Mutating a minibinder against a ketosteroid isomerase homolog

The target is a ketosteroid isomerase homolog from Thiothrix, possibly one domain of the full protein. Every structure and every verdict on binding below comes from computation rather than experiment.

Target sequence: MMNSIEQTLYETLHGWYEAIHLHDLQTAADMLTPDFRIVEHTEILDKAELLARLEDGMAYGTQTSELVDFNAQSQGDFAWATLRNCEVWTPNDAEPPMDLEFVETVIFQYLDGRWLIAHYHATNTNPLPPPDTEA

Starting binder, 89 residues: MTDEEYEALSLAQKVARARARDRRKRRRIHREFRREFRAASPADQARVKRKYLGKLTQAFPARYAPPNILEAILNAPDEDEDEDEDEDE

The predicted pose of the binder on its target:
Amino acid sequence: MMNSIEQTLYETLHGWYEAIHLHDLQTAADMLTPDFRIVEHTEILDKAELLARLEDGMAYGTQTSELVDFNAQSQGDFAWATLRNCEVWTPNDAEPPMDLEFVETVIFQYLDGRWLIAHYHATNTNPLPPPDTEA
Amino acid sequence: MTDEEYEALSLAQKVARARARDRRKRRRIHREFRREFRAASPADQARVKRKYLGKLTQAFPARYAPPNILEAILNAPDEDEDEDEDEDE
């Protein structure tokens, strides 16, 4: 059973993924801090760089997310969570959906009366194979 | 562009610049993949696919890459090489 602050943070992250699901880029952008950073795969992206990737991805399909094992703590105006994101990617074409799973760490910041997402790190539990390095 | 000039841009301007940069990087990776895959022996084709799937993950996070992206690249016309949208960066 989640406590009050943990439930609020869960709803914040869930709301962010729902904005992405609905292709609502403006709402997704408004839920990120101005200095937002993400670590994903082999890159570190700022807010604009992530939003550019989301917009490009929305041209090809739609994602849904189920957030499980959500655990969060807070101190002052900062909070942090760990979770598993069970994501389904559904292409615009008649191609089959793709199931993706990530483990994530998310950092939140309380700004101007609400919690925003300040930083997150996502690791794919079924990573793509690395580039071939064999001679 | 200087850090001060970049920071002065609106969010929409920053997003547009990032999209253009990503498009150029994506086009380059597509051309390189097609060239290398078409030149590869059948024994090397799986290796080349793994190499370029890795490179495309850097341009698209895996969660936003379309399924069968490599197949789509091979089936697309080479006209992508004729579209040059250079930016000052």

The binder lays its second helix along the target helix running from K47 to D56. Binder residues L11, V15 and A18 pack against target K47, A48, E49, L51 and A52. Beside them, R19 forms salt bridges with target E55 and D56, R21 with target E49, D22 with target R53, and R26 with target D56. A later binder loop places R63 among target E40, E87 and E104.

Each step mutates the best design so far, called the parent, and is judged against it. Residues belong to the binder unless identified as the target's.

Step 1. F60W+I69M leaves predicted binding about the same. In the loop, F60 only grazes target R53, whereas the larger tryptophan packs against target Y60. Position 69, in helix 4, has no lasting contact as either isoleucine or methionine. The new aromatic contact brings no evident benefit, and the starting design remains the parent.

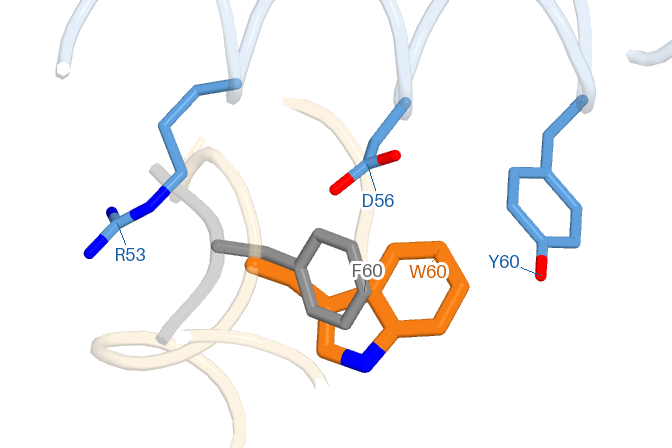
F60W near target R53, D56 and Y60, with the old side chain in gray, the new one in orange and target residues in blue. Throughout, dashed lines are the polar contacts of just the one model drawn; the description keeps to bonds found in a majority of the models.

Step 2. L53K+F60W+I69M is predicted to be tolerated, with no gain to carry forward. W60 and M69 behave as before, while lysine gives up the packing of L53 against target L128. Since L53K is the only difference from step 1, this hydrophobic contact appears to contribute little.

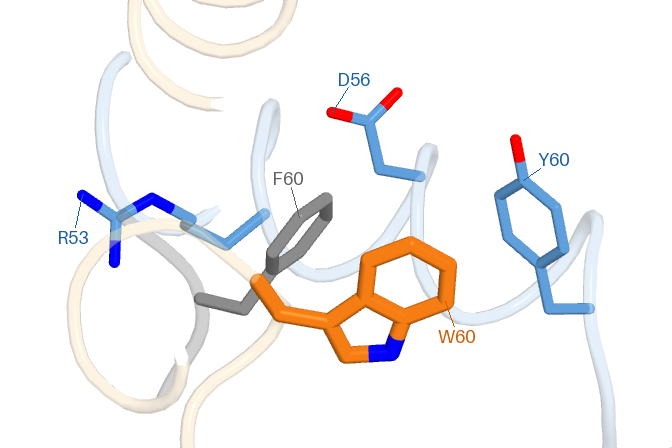
F60W beside target R53, D56 and Y60.

Step 3. With F37Y+A65M, the modelled interface holds level. Position 37 makes no sustained contact with either ring, and position 65 trades a glancing touch on target M98 for one on target W89. Q58 adds a backbone hydrogen bond to target T42, but the parent is unchanged.

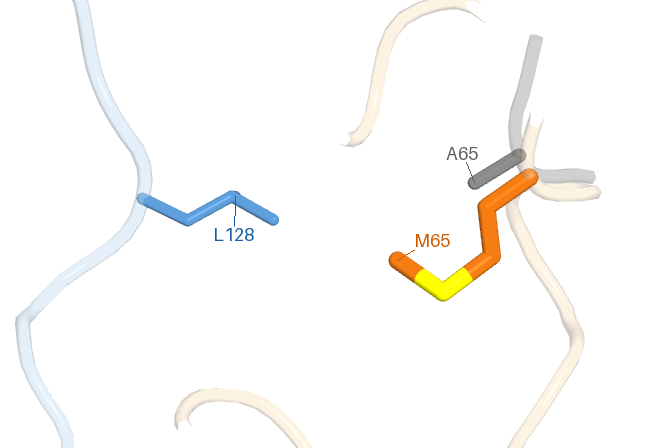
A65M with target L128.

Step 4. R19Y+D22N gives a predicted loss. Tyrosine packs on target E55 and D56 but cannot replace the salt bridges that R19 makes to them. Asparagine likewise loses the salt bridge from D22 to target R53. Removing these charge pairs probably costs more than is saved by taking an acid away from target D56. Both mutations are discarded.

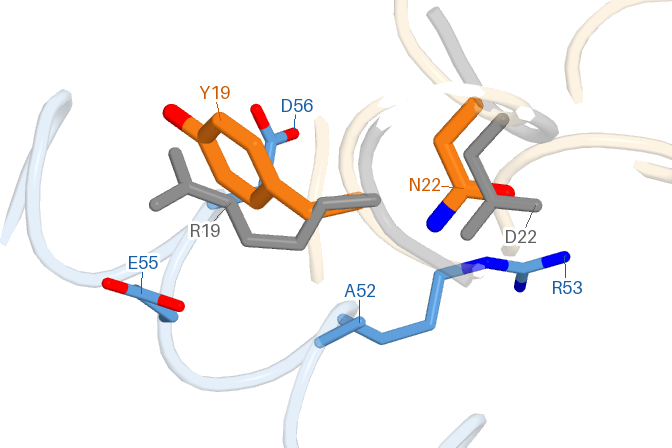
R19Y+D22N with target A52, R53, E55 and D56.

Step 5. F60W+I69M+L74F is predicted to boost binding and becomes the parent. The pose shifts: W60 now packs on target R53, M69 reaches target D56 and Y60, and Y64 packs against and hydrogen-bonds to target E40. The only difference from step 1 is L74F, so it tips the result in this background, although F74 has no stable target contact. It may act indirectly, by changing how helix 4 and the preceding loop settle.

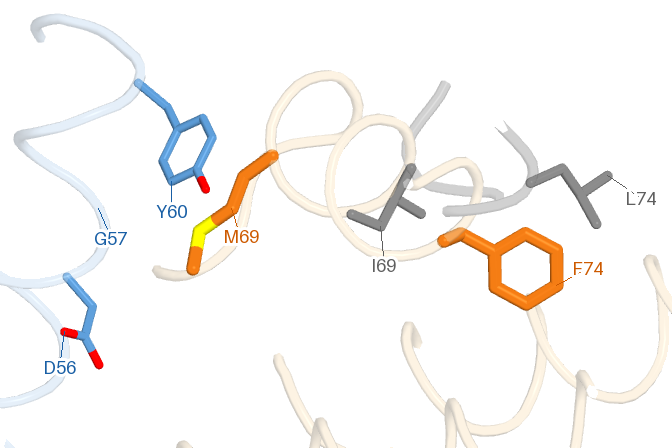
I69M+L74F near target D56, G57 and Y60, with the old binder laid onto the new pose.

Step 6. A18G+R19Y+R21Y produces a large predicted loss, with no reliable pose. In the parent, A18 and R21 pack on target E49, and the two arginines pair with target E49, E55 and D56. Tyrosines cannot supply that positive charge, and glycine tends to destabilize a helix. Any of these effects could contribute, and the parent is retained.

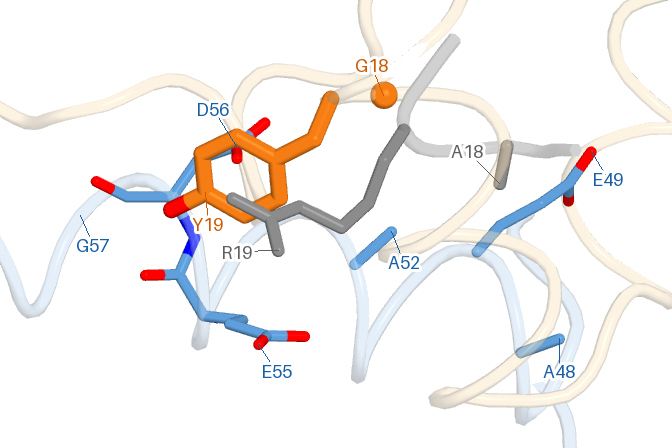
A18G and R19Y by target A48, E49, A52, E55 and D56, with the variant laid onto the parent's pose.

Step 7. Under R19L+R50W+N68D, the modelled interface deteriorates. Leucine packs on target A52 and D56 but forms no salt bridges. W50 rests on target P130 in place of the ion pair between R50 and target D132. D68 loses asparagine's contacts with target Y60 and sits near the like charges of target D93 and E95. All three changes make the binder less positive against acidic surfaces, a plausible shared cause. None is kept.

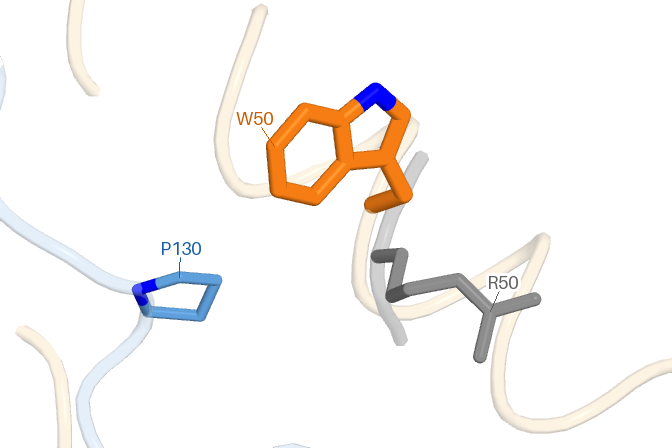
R50W beside target P130, with the old binder laid onto the new pose.

Step 8. L11Y+V15S+R26D is predicted to be severely damaging and is dropped. The variant has no trustworthy pose, so only the parent's contacts offer an explanation. L11 and V15 cover the patch around target A48 and L51, where tyrosine may be too bulky and serine too small and polar. R26D also puts an acid in place of a salt-bridge partner of target D56.

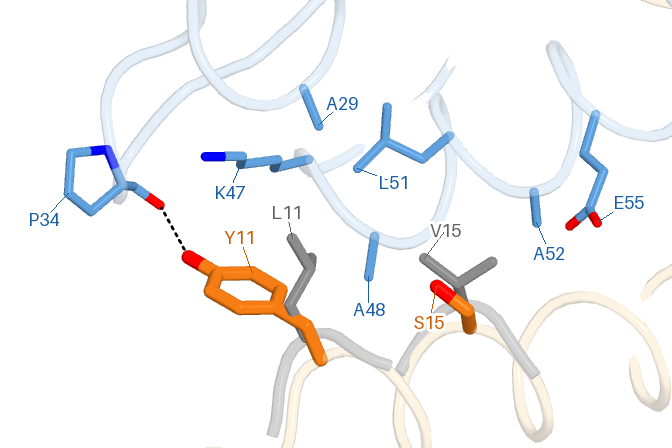
L11Y+V15S with target K47, A48, L51, A52 and E55.

Step 9. Y6F+A59F+A72G is predicted to diminish binding. Removing the hydroxyl of Y6 ends its hydrogen bond to target D46, and G72 loses alanine's faint contact with target Y60. F59 does pack on target R53, but the pose moves, separating R63 from target E104 and P61 from target H41. The added bulk may displace the loop, though the three mutations cannot be disentangled. The parent stands.

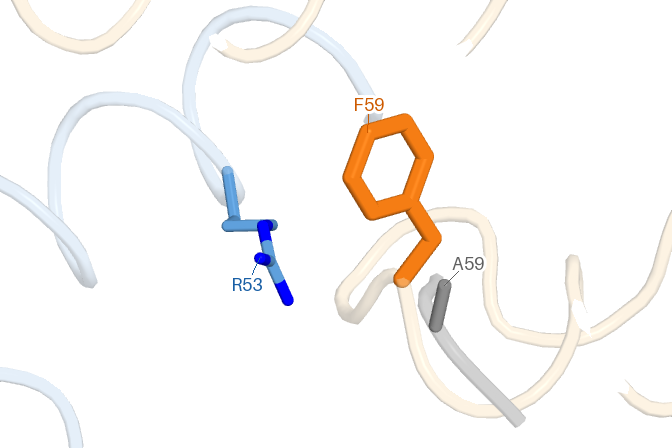
A59F against target R53, with the old binder laid onto the new pose.

Step 10. G54Y+P67L+I73P makes little predicted difference and is not adopted. Tyrosine packs along target P129, P130 and P131, a stretch that glycine scarcely reaches. Meanwhile, L67 loosens proline's contact with target M98, and position 73 stays clear of the target. Gains and losses may cancel, or these contacts may simply matter little.

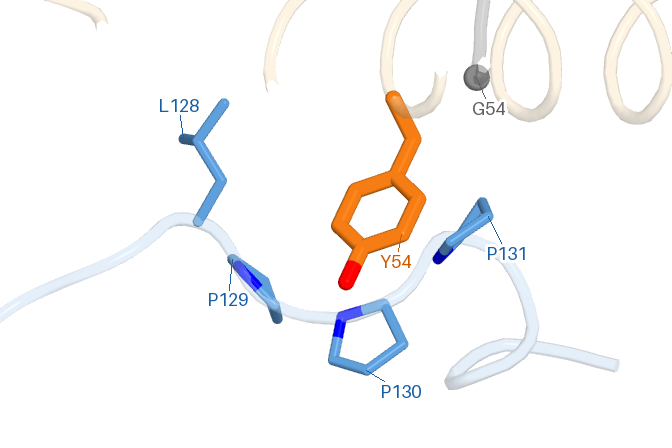
G54Y alongside target L128, P129, P130 and P131.

Step 11. A predicted loss follows K14F+P67L, so the parent stays. Phenylalanine only brushes target A48, as lysine does. L67 now has no hold on target M98, and the hydrogen bond from Y6 to target D46 disappears. Because P67L is tolerated in step 10, suspicion falls partly on K14F, but the differing companion mutations prevent a firm assignment.

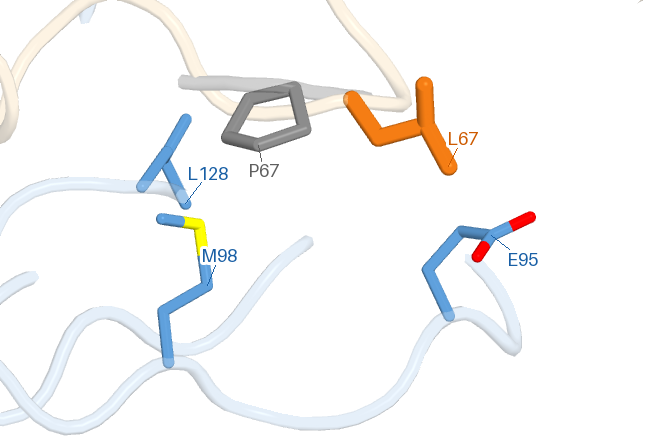
P67L near target E95, M98 and L128.

Step 12. D22R+R26Y is predicted to weaken binding and is set aside. R22 takes over the salt bridge to target D56 that Y26 cannot make, and hydrogen-bonds to the backbone of target A52. However, it also faces target R53, turning an attractive pair into a repulsive one, and R19 loses its packing on target A52 and E55. Moving the positive charge along the helix seems a poor exchange.

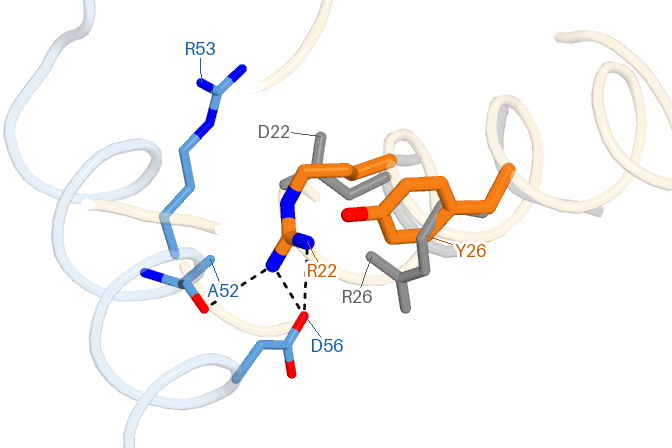
D22R+R26Y with target A52, R53 and D56.

Step 13. With T57P+P61I+R63Y, the modelled interface worsens. R63 packs on target E40 and F102 and pairs with target E40, E87 and E104; tyrosine keeps none of these contacts. I61 also leaves target H41, and the pose shifts. P57 gains a backbone hydrogen bond to target R53, probably small compensation for vacating the acidic cluster. The variant is not carried forward.

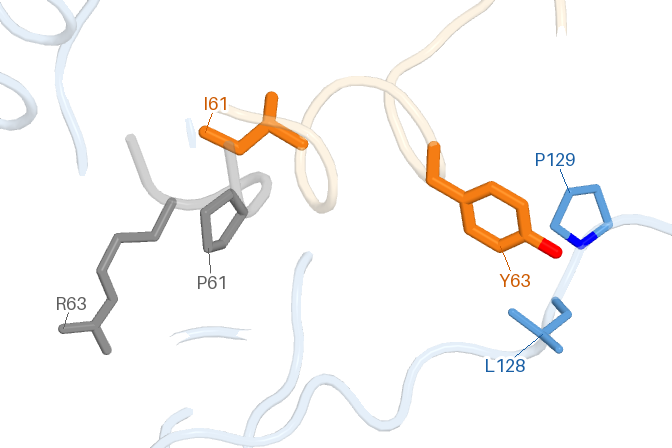
P61I and R63Y near target L128 and P129, with the old binder laid onto the new pose.

Step 14. R19K+D22E+N68S brings a predicted loss and leaves the parent in place. Lysine keeps the salt bridge to target E55 but not to D56, suggesting that arginine's broad guanidinium group is better at spanning both. E22 still pairs with target R53. Serine exchanges the contacts of N68 with target Y60 for a backbone hydrogen bond to target E95. Conserving charge does not guarantee the same contacts.

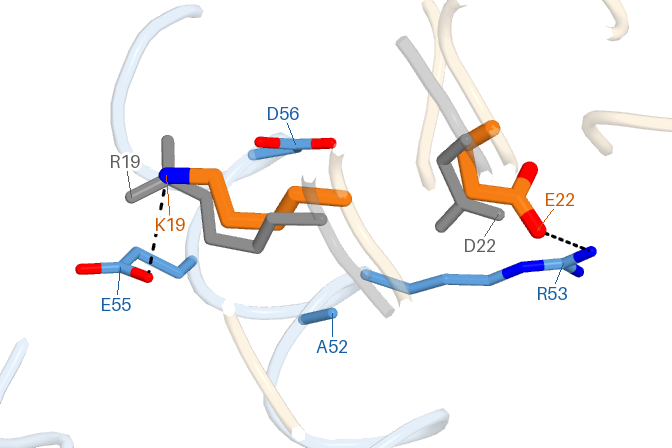
R19K+D22E with target A52, R53, E55 and D56.

Step 15. A65M+I73F is predicted to be advantageous and becomes the parent. Neither position holds a steady target contact before or after mutation. Indeed, the Y6 hydrogen bond to target D46 and the D22 salt bridge to target R53 both vanish. The contacts do not explain the gain; better packing within the binder is one possibility, and neither mutation can be credited alone.

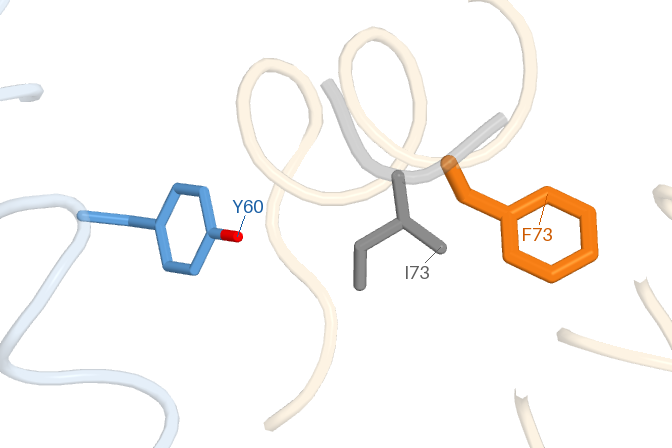
I73F near target Y60.

Step 16. R63A+Y64R+M69E sharply diminishes predicted binding and is rejected. Alanine is too short and uncharged to engage the target's acidic cluster. R64 does not stand in for the missing arginine, and it loses tyrosine's hydrogen bond to target E40 and packing on target E40, L50, R53 and L54. E69 no longer touches target Y60. Losing these neighboring anchors together probably accounts for the size of the drop.

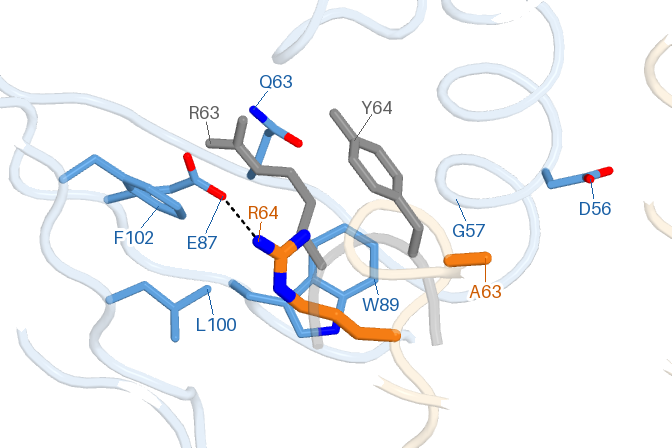
R63A+Y64R with target D56, E87, W89, L100 and F102, the old binder laid onto the new pose.

Step 17. T57H+Y64V is predicted to be damaging, and the parent is kept. Valine retains packing only on target R53, lacking the reach and hydroxyl with which tyrosine engages target E40, L50 and L54. Positions 57 and 58 also lose their backbone hydrogen bonds to target H41. The result fits an important role for Y64, although T57H may share the cost.

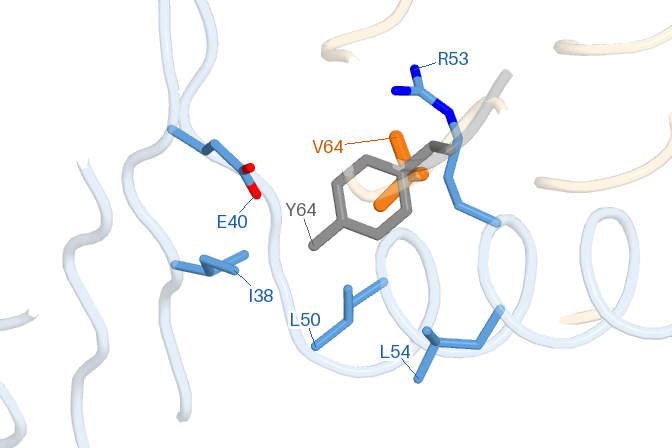
Y64V with target I38, E40, L50, R53 and L54.

The best design overall is that of step 15, which carries F60W+A65M+I69M+I73F+L74F. It shows a large predicted gain over the start and has a confidently modelled interface.

Final binder: MTDEEYEALSLAQKVARARARDRRKRRRIHREFRREFRAASPADQARVKRKYLGKLTQAWPARYMPPNMLEAFFNAPDEDEDEDEDEDE

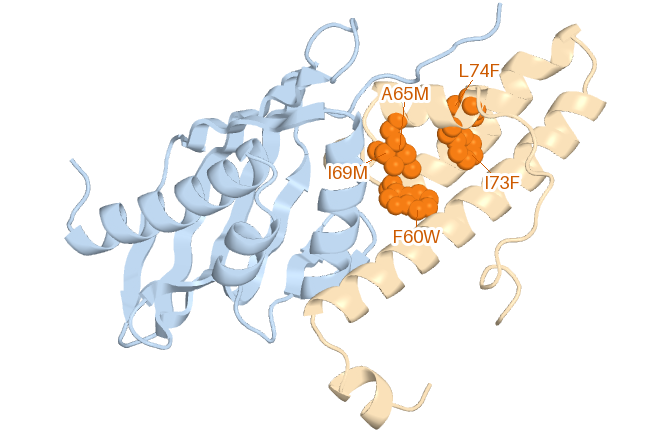
The final complex, with the target in pale blue, the binder in pale orange and side chains that differ from the start as orange spheres.

The predictions favor a binder that holds this target in two regions, though grouped mutations leave individual contributions uncertain. Along the target helix, they favor aliphatic side chains at binder positions 11 and 15, over target A48 and L51, with alanine at 18. Arginines at 19, 21 and 26 complement target E49, E55 and D56. Every variant that replaces R19 fares worse, even with lysine.

In the second region, they favor arginine at 63 for target E40, E87 and E104, and tyrosine at 64 to hydrogen-bond with target E40 while packing on target L50, R53 and L54. Around these, W60 meets target R53, P61 meets target H41, and N68 and M69 meet target Y60. Large hydrophobic residues at 65, 73 and 74 accompany the predicted gains without steady target contacts.

The models argue against stripping positive charge from the acidic patches, introducing acids at 26, 68 or 69, shrinking 63 or 64, and trading salt bridges for extra nonpolar contact.